The target is the D-alanyl carrier protein of Heyndrickxia ginsengihumi.

Target sequence: MEKQEVFNMLAEVCQDDVVVNEPDIDLFEHNLLDSFGIITLLVEIEGRFGISIPITEFTREEWNTPNQIARKLAERE

Starting nanobody, numbered sequentially along the chain: QVQLAESGGGLVQAGGSLRLSCAASGRINSLRLAGWFRQAPGKERDFVAGITFVGDKTYYADSVKGRFTITRDNYKNTLYLQMDSLKPEDTAVYYCKGLGPRGRGRYGRHVWGQGTLVTVSS

Here is the predicted structure of the unmutated complex.
Amino acid sequence: MEKQEVFNMLAEVCQDDVVVNEPDIDLFEHNLLDSFGIITLLVEIEGRFGISIPITEFTREEWNTPNQIARKLAERE
Amino acid sequence: QVQLAESGGGLVQAGGSLRLSCAASGRINSLRLAGWFRQAPGKERDFVAGITFVGDKTYYADSVKGRFTITRDNYKNTLYLQMDSLKPEDTAVYYCKGLGPRGRGRYGRHVWGQGTLVTVSS
């Protein structure tokens, strides 16, 4: 998967293009991603990329920016 | 296009129970994810419970775990929230939310209901 596809998915989930334009923005501190948003994201990741991530692996410390999310997804290809 | 409408709110004493319903105008199983939120006076809208439509995985806010149960009924085209052991702190307007199928639309199709008021008296 390409980084831009991940950013476009995040823009849909967060309903804000800022995640494409500022890929180091903290999604939780800026209220771009909440608990329902996390569930939405995991569902979208599985549907788009075929990657299943248990919610217990999704930590706010390691998954808090668009760049970090893209890196984590790339590790699981 | 799915539209959502909540019902079942009302006044209940602490320790009591209520069951909220969220009726869908389209096929509810066309959603990939649905859930309940609540907004207490002067507060932000908070997540309460969610359910995935593949696998029926359920998720709950810590404040409601063990007391609230989210379910769905495809025949009645309805999402439910069973609320037991209610506390005054559960007083809020409760909203149903759905995530529609991925389509050609940008940003997906997030759908909100109008809300139903739950008041828990002490």
């Amino acid at each position: 998967m390409e980084k831009q596809e991940v950013f476009n998915m995040l823009a849909e989930v967060c309903q804000d293009d800022v995640v494409v334009n500022e890929p180091d923005i903290d999604l939780f501190e800026h209220n771009l991603l909440d608990s329902f948003g996390i569930i939405t994201l995991l569902v979208e990741i599985e549907g788009r990329f075929g990657i299943s991530i248990p919610i217990t692996e999704f930590t706010r410390e390691e998954w808090n920016t668009p760049n970090q999310i893209a890196r984590k997804l790339a590790e699981r290809e | 296009q799915v539209q959502l409408a909540e019902s079942g709110g009302g006044l209940v004493q602490a320790g009591g129970s209520l069951r909220l319903s969220c009726a869908a105008s389209g096929r509810i199983n066309s959603l990939r994810l649905a859930g309940w939120f609540r907004q207490a006076p002067g507060k932000e809208r908070d997540f309460v419970a969610g359910i995935t439509f593949v696998g029926d995985k359920t998720y709950y806010a810590d404040s409601v775990k063990g007391r609230f149960t989210i379910t769905r009924d495809n025949y009645k085209n309805t999402l439910y929230l069973q609320m037991d052991s209610l506390k005054p702190e559960d007083t809020a307007v409760y909203y149903c939310k759905g995530l529609g199928p991925r389509g050609r639309g940008r940003y997906g199709r997030h759908v909100w209901g109008q809300g139903t008021l739950v008041t828990v008296s002490s």

All structures here are predicted, and every binding outcome is computed from them rather than measured.

## Candidate 1

Q: In the binder's CDR3, Tyr107 packs against target Ala11, Glu12 and Gln15 and hydrogen-bonds to Asp17. Is Tyr107Ile a predicted gain, loss or wash?

A: A large gain, and the new running best. Ile107 lies against target Glu12, Val13, Thr40 and Glu44. Binder Leu99 reaches target Phe36, while binder Arg106 and His110 lose their contacts with target Asp17 and Gln15, respectively. A compact hydrophobic side chain probably settles against the helices better than tyrosine does.

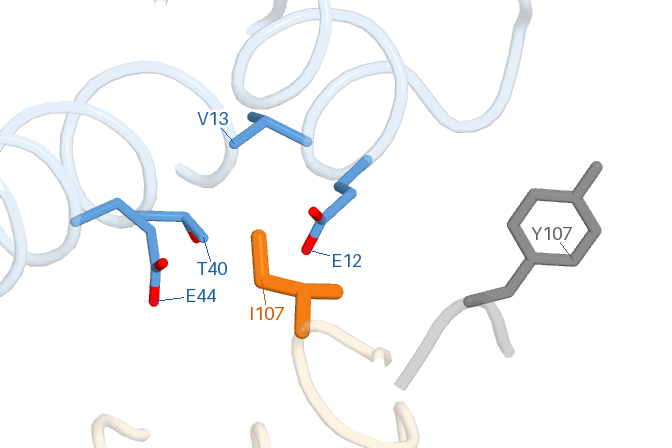
Tyr107Ile beside target Glu12, Val13, Thr40 and Glu44, with the old binder laid onto the new pose (old side chain gray, new orange, target blue). Throughout, dashed lines are the polar contacts of just the one model drawn; the discussion ignores those that don't recur across predictions.

## Candidate 2

Q: Gly35, in the binder's CDR1, only grazes target Phe36. Is predicted binding preserved with Gly35Ser?

A: Yes, essentially preserved. Ser35 rests against the target's Phe36 ring, but so small an addition seems to matter little. The running best keeps glycine.

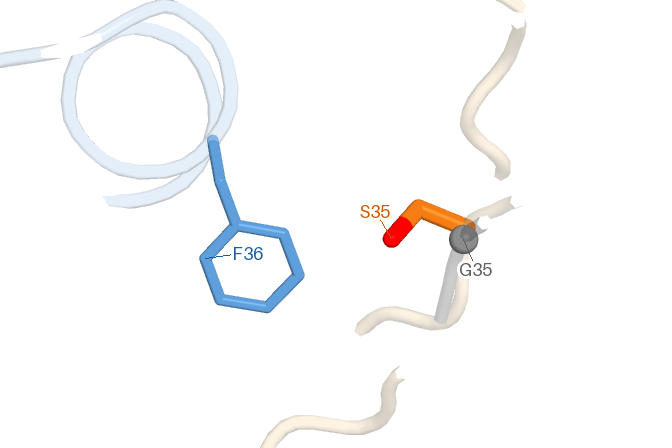
Gly35Ser beside target Phe36.

## Candidate 3

Q: Binder Arg32, in CDR1, forms a salt bridge with target Glu44. Is Arg32Leu a predicted upgrade?

A: No, a downgrade, and it is set aside. Leu32 hardly reaches target Glu44, and binder Arg102 loses its salt bridge to target Glu12. An uncharged side chain is probably a poor partner for this acidic spot.

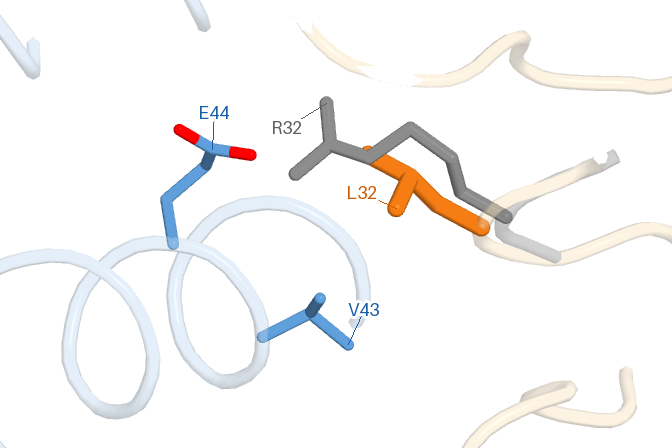
Arg32Leu beside target Val43 and Glu44.

## Candidate 4

Q: Binder Leu33, in CDR1, sits against target Phe36, Ile39 and Thr40, while Arg106, in CDR3, brushes target Glu12. What is the computed verdict on Leu33Ser with Arg106Gln?

A: Strongly detrimental, so neither is kept. The binder can no longer be placed with confidence. Putting a small polar serine on a hydrophobic patch is a plausible cause, though the two replacements cannot be separated.

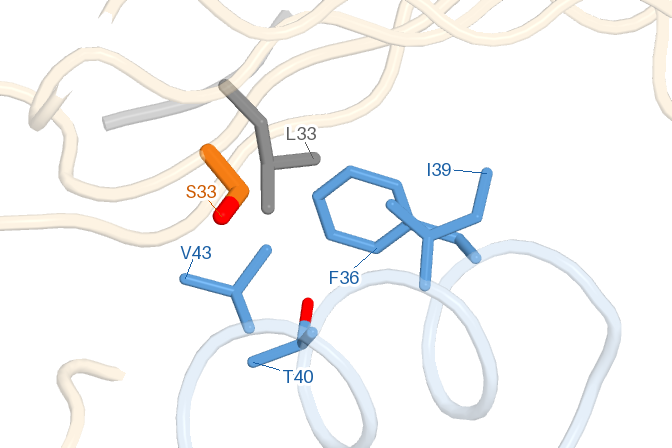
Leu33Ser beside target Phe36, Ile39, Thr40 and Val43.

## Candidate 5

Q: Binder Lys97 and Leu99, both in CDR3, press on target Phe36. What is the predicted binding outcome of Lys97Val with Leu99Trp?

A: A large reduction, and both are dropped. No reliable binding position emerges. Valine may lack lysine's reach, or tryptophan may crowd the target's ring, but either explanation is a guess.

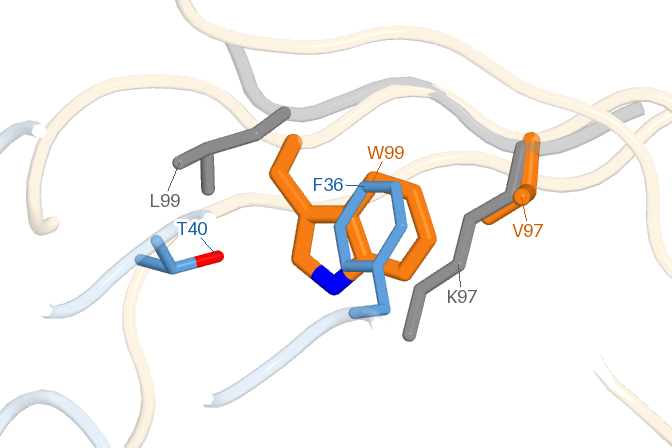
Leu99Trp and Lys97Val beside target Phe36 and Thr40, with the variant laid onto the earlier design's pose.

## Candidate 6

Q: Binder Gly108, in CDR3, has no consistent contact with the target. Is Gly108Leu a predicted gain, loss or wash?

A: A loss, so the running best stands. Leu108 packs against target Glu12, Val13 and Glu44, with a backbone hydrogen bond to Glu12, and binder Phe47 and His110 also gain contacts. However, binder Lys57 and Arg102 lose salt bridges to target Glu46 and Glu44, respectively, and binder Leu99 leaves target Phe36. In this setting, fitting the leucine seems to cost more than it returns.

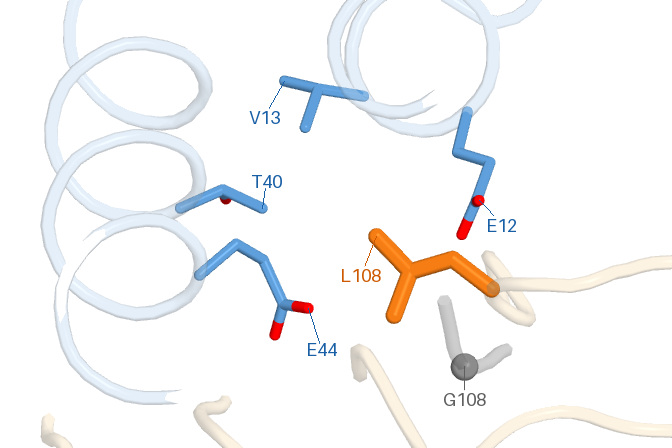
Gly108Leu beside target Glu12, Val13, Thr40 and Glu44.

## Candidate 7

Q: Binder Arg32 pairs with target Glu44, and Gly105, in CDR3, skims target Glu12. Is predicted binding preserved with Arg32Leu and Gly105Thr together?

A: No, it is greatly reduced, and both are discarded. The salt bridge goes, and Thr105 finds no lasting partner. Binder Phe47 gains target Phe36, but binder Leu99 loses it, and binder Ile107 leaves target Thr40. Arg32Leu alone costs less, which suggests that threonine adds harm, perhaps by restricting the loop.

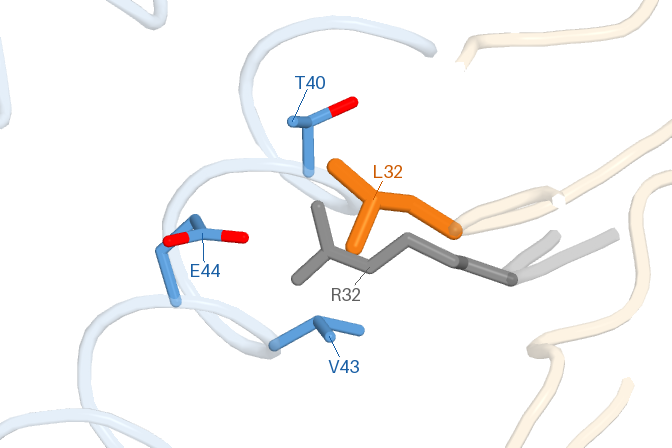
Arg32Leu beside target Thr40, Val43 and Glu44.

## Candidate 8

Q: Binder Pro101, in CDR3, makes no regular contact with the target. Is Pro101His a predicted upgrade?

A: No, a large downgrade, and proline stays. His101 finds no partner either. Binder Arg32 gains packing on target Glu44, but binder Arg102 loses its salt bridges to target Glu12 and Glu44 and moves away from Arg48. In this version of the loop, proline's rigidity may keep its neighbor in position.

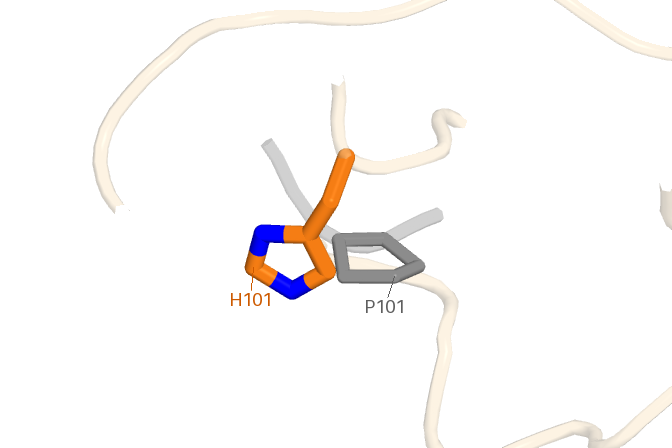
Pro101His, with no target residue close enough to be drawn.

## Candidate 9

Q: Binder Leu33 touches target Phe36, Ile39 and Thr40, and binder Gly35 lies just within reach of that phenylalanine. What is the computed verdict on Leu33Trp with Gly35Pro?

A: Detrimental, and neither is kept. The binder adopts a different pose. Trp33 meets target Ile39, Thr40 and Val43 and hydrogen-bonds to Thr40, while Pro35 meets target Phe36. Tryptophan's bulk or proline's backbone constraint could be forcing the shift.

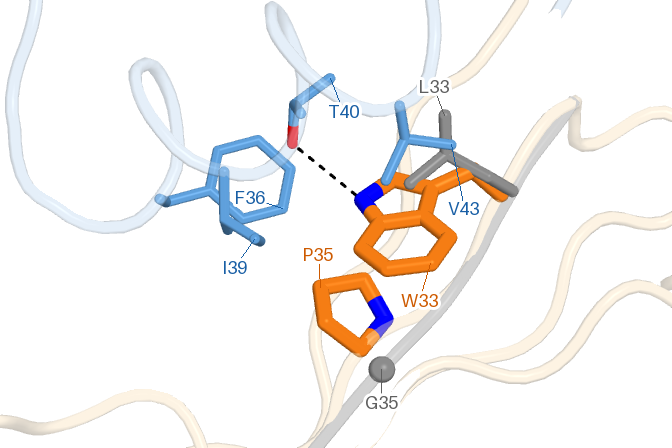
Leu33Trp and Gly35Pro beside target Phe36, Ile39, Thr40 and Val43, with the old binder laid onto the new pose.

## Candidate 10

Q: Binder Asn29, in CDR1, has no steady partner. Arg102, in CDR3, forms salt bridges with target Glu12 and Glu44, close to the like charge of Arg48. What is the predicted binding outcome of Asn29Ser with Arg102Ser?

A: A large reduction, so both are dropped. Neither serine engages the target. Losing the salt bridges with nothing in return is the likelier cause, although Asn29Ser is not tested alone.

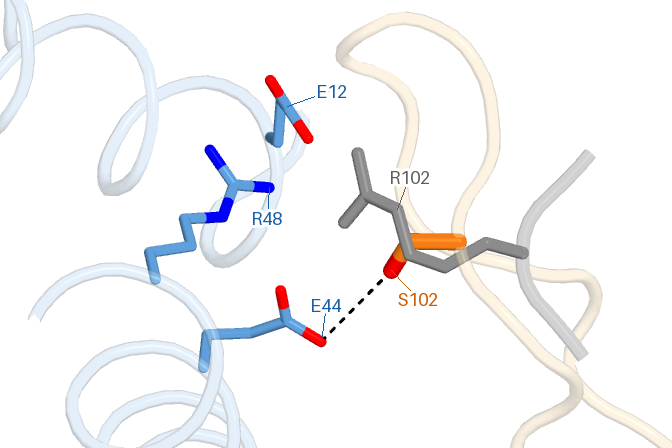
Arg102Ser beside target Glu12, Glu44 and Arg48.

## Candidate 11

Q: In the binder's CDR3, Leu99 rests on target Phe36, and His110 only brushes target Gln15 and Phe36. Is Leu99Ala with His110Tyr a predicted gain, loss or wash?

A: A gain, and both enter the running best. Ala99 still touches target Phe36. Tyr110 spreads across target Val13, Gln15, Phe36 and Thr40 and hydrogen-bonds to the Val13 backbone. Binder Phe47 gains target Phe36, and binder Arg32 packs on target Glu44, near Arg48.

Binder Arg102 loses both salt bridges and its closeness to target Arg48, so those bridges appear dispensable here. Alanine may make room for the larger ring, but the credit belongs to the pair.

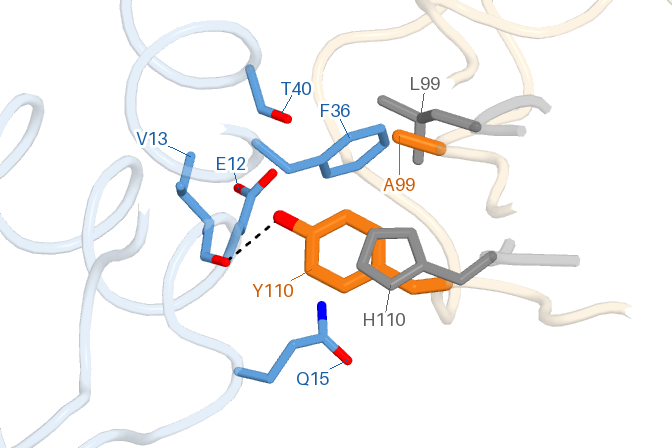
His110Tyr and Leu99Ala beside target Glu12, Val13, Gln15, Phe36 and Thr40.

## Candidate 12

Q: Binder Leu33 still lies against target Phe36, Ile39 and Thr40. Is predicted binding preserved with Leu33Met?

A: No, it is sharply reduced, and leucine stays. Met33 touches the same target residues, and binder Arg32 merely moves away from target Arg48, so the contacts do not explain the drop. A longer, more flexible side chain may fit less snugly.

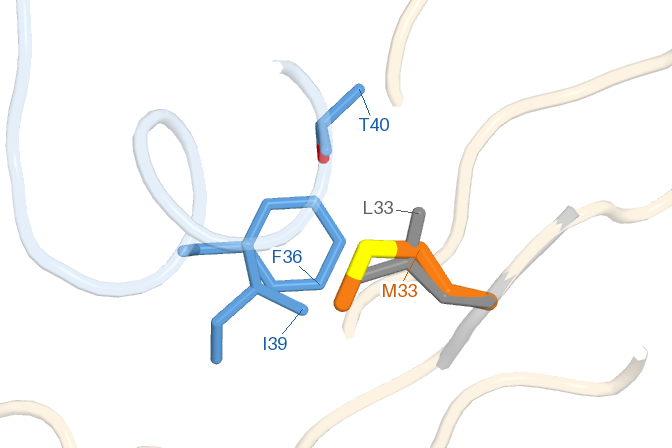
Leu33Met beside target Phe36, Ile39 and Thr40.

## Candidate 13

Q: With binder Leu33 on target Phe36, Ile39 and Thr40, is Leu33Val a predicted upgrade?

A: Yes, an upgrade, and it joins the running best. Val33 keeps those contacts and adds target Val43. A short, branched hydrophobic side chain probably lets CDR1 sit closer to the helix. That would fit the poorer results with methionine and with the pairs containing serine or tryptophan here.

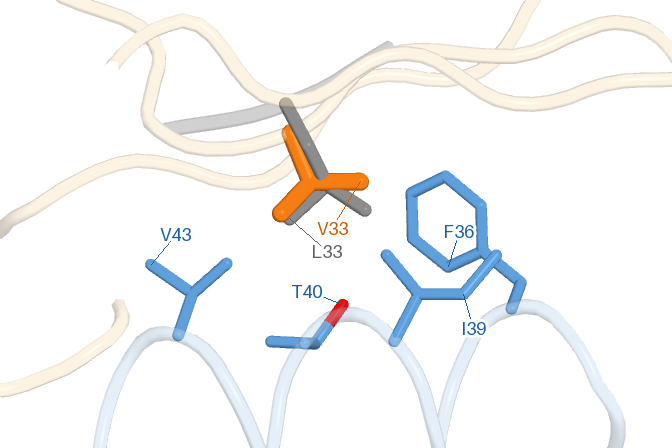
Leu33Val beside target Phe36, Ile39, Thr40 and Val43.

## Candidate 14

Q: Binder Tyr59, in CDR2, covers target Ile39 and Ile55. What is the computed verdict on Tyr59Asp?

A: Detrimental, so tyrosine remains. Asp59 keeps target Ile55 but loses Ile39. A short, charged side chain is probably a poor substitute for an aromatic ring against two isoleucines.

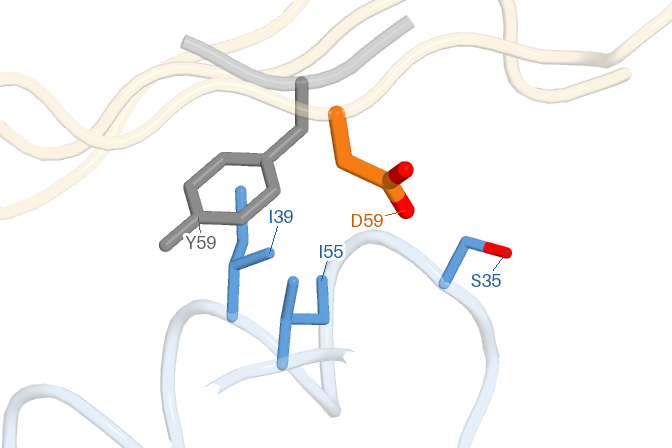
Tyr59Asp beside target Ser35, Ile39 and Ile55.

## Candidate 15

Q: Binder Pro101 has no stable target contact, and binder Gly108 now makes a backbone hydrogen bond to target Gln15. What is the predicted binding outcome of Pro101His with Gly108Leu?

A: An improvement, and both are carried forward. His101 packs against target Glu44 and hydrogen-bonds to it. Leu108 covers target Glu12, Val13, Thr40 and Glu44, with a backbone hydrogen bond to Glu12. Binder Arg32 gains packing and a hydrogen bond at target Val43. Binder Arg106 and Ile107 give up contacts around the target's glutamates.

Each replacement hurts when tried alone on an earlier design. They may need each other, or the intervening changes at binder positions 33, 99 and 110. For instance, binder Arg102 no longer has salt bridges to lose.

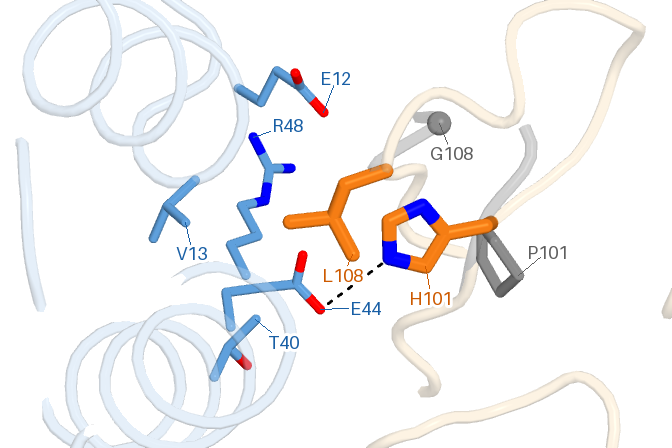
Gly108Leu and Pro101His beside target Glu12, Val13, Thr40, Glu44 and Arg48.

## Candidate 16

Q: Binder Gly55, in CDR2, has no persistent contact with the target. Is Gly55Lys a predicted gain, loss or wash?

A: A wash, and the running best is unchanged. Lys55 forms a salt bridge with target Glu46, but a charge pair at the rim, probably exposed to water, may be worth little.

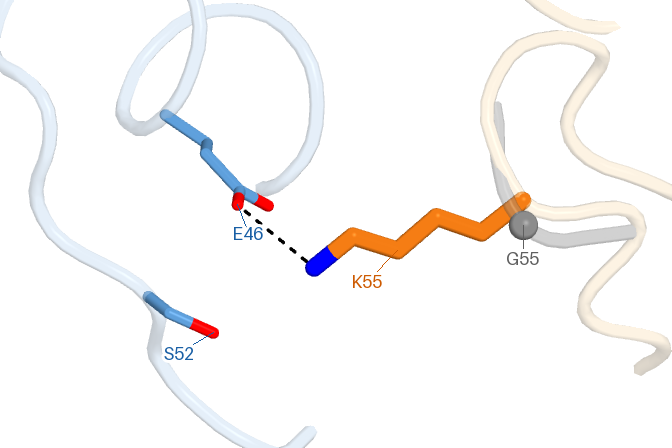
Gly55Lys beside target Glu46 and Ser52.

## Candidate 17

Q: In the binder's CDR1, Ile28 has no regular partner. Arg32 pairs with target Glu44, packs on Val43 and hydrogen-bonds to its backbone. Is predicted binding preserved with Ile28Leu and Arg32Lys?

A: Yes, essentially preserved, though neither is adopted. Leu28 makes no steady contact. Lys32 loses the hydrogen bond but keeps the packing and salt bridge. Set against the leucine result at binder position 32, this suggests that a long, positive side chain is what counts.

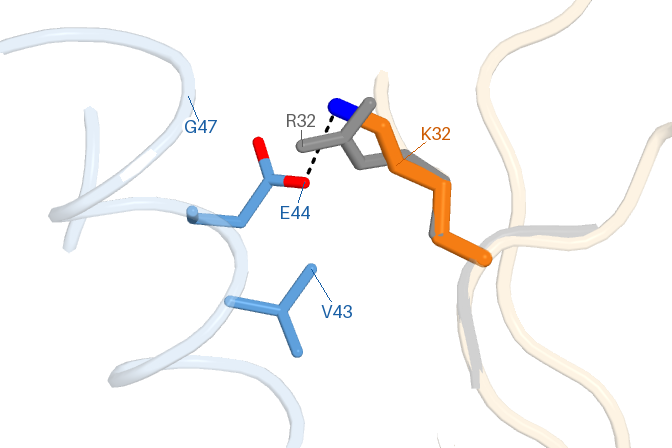
Arg32Lys beside target Val43, Glu44 and Gly47.

## Candidate 18

Q: Binder Ala34, in CDR1, grazes target Phe36, and binder Gly55 has no steady partner. Is Ala34Met with Gly55Lys a predicted upgrade?

A: No, more of a sidegrade, and neither is kept. Met34 hardly touches target Phe36, and Lys55 again pairs with target Glu46. Binder Arg32 loses its hydrogen bond to target Val43, and binder Val33 loses target Ile39 and Thr40. These shifts seem either minor or offsetting.

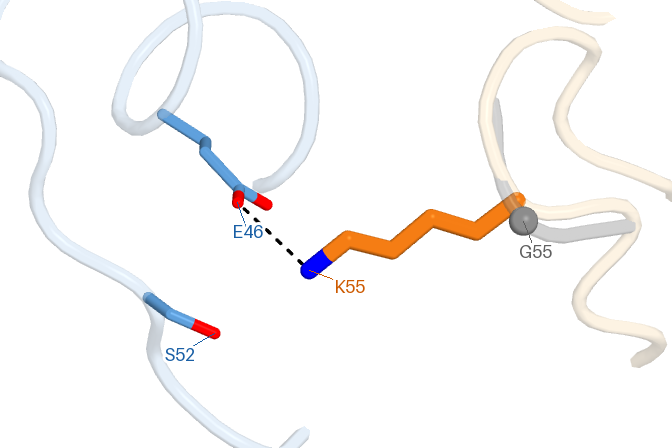
Gly55Lys beside target Glu46 and Ser52.

## What the predictions favor

The overall best is candidate 15, carrying Leu33Val, Leu99Ala, Pro101His, Tyr107Ile, Gly108Leu and His110Tyr. It has a confidently modelled interface and is predicted to bind far better than the start.

Final sequence: QVQLAESGGGLVQAGGSLRLSCAASGRINSLRVAGWFRQAPGKERDFVAGITFVGDKTYYADSVKGRFTITRDNYKNTLYLQMDSLKPEDTAVYYCKGAGHRGRGRILRYVWGQGTLVTVSS

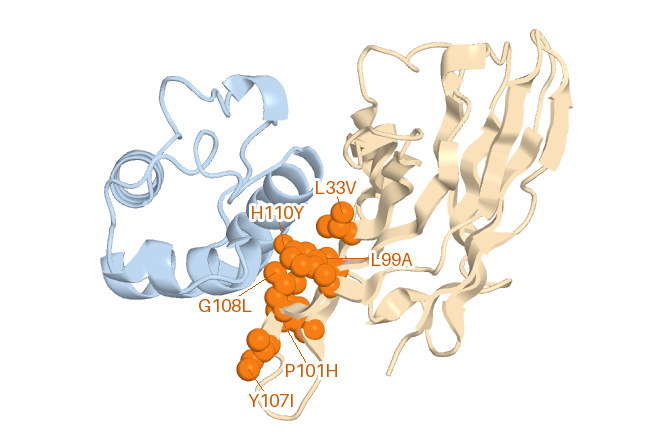
The whole final complex, with the target pale blue, the binder pale orange and side chains that differ from the start as orange spheres.

The predictions favor close hydrophobic packing on the target helix bearing Phe36, Ile39, Thr40 and Val43. Binder position 33 does best with compact valine. Framework Phe37 and Phe47 join the binder's Lys97, Ala99 and Tyr110 around target Phe36, while aromatic binder Tyr59 covers target Ile39 and Ile55.

Around target Glu12 and Val13, the favored binder residues are aliphatic Ile107 and Leu108 and aromatic Tyr110, with hydrogen bonds involving backbone atoms. Target Glu44 suits a long, positive side chain at binder position 32, with His101 as a hydrogen-bond partner. His101 and Leu108 are favored only as a pair in the remodelled loop.

The predictions argue against methionine at binder position 33, leucine at 32 and aspartate at 59. With less certainty, since they come from paired replacements, they also disfavor serine or tryptophan at 33 and Val97 combined with Trp99. An added salt bridge to target Glu46 brings no predicted benefit.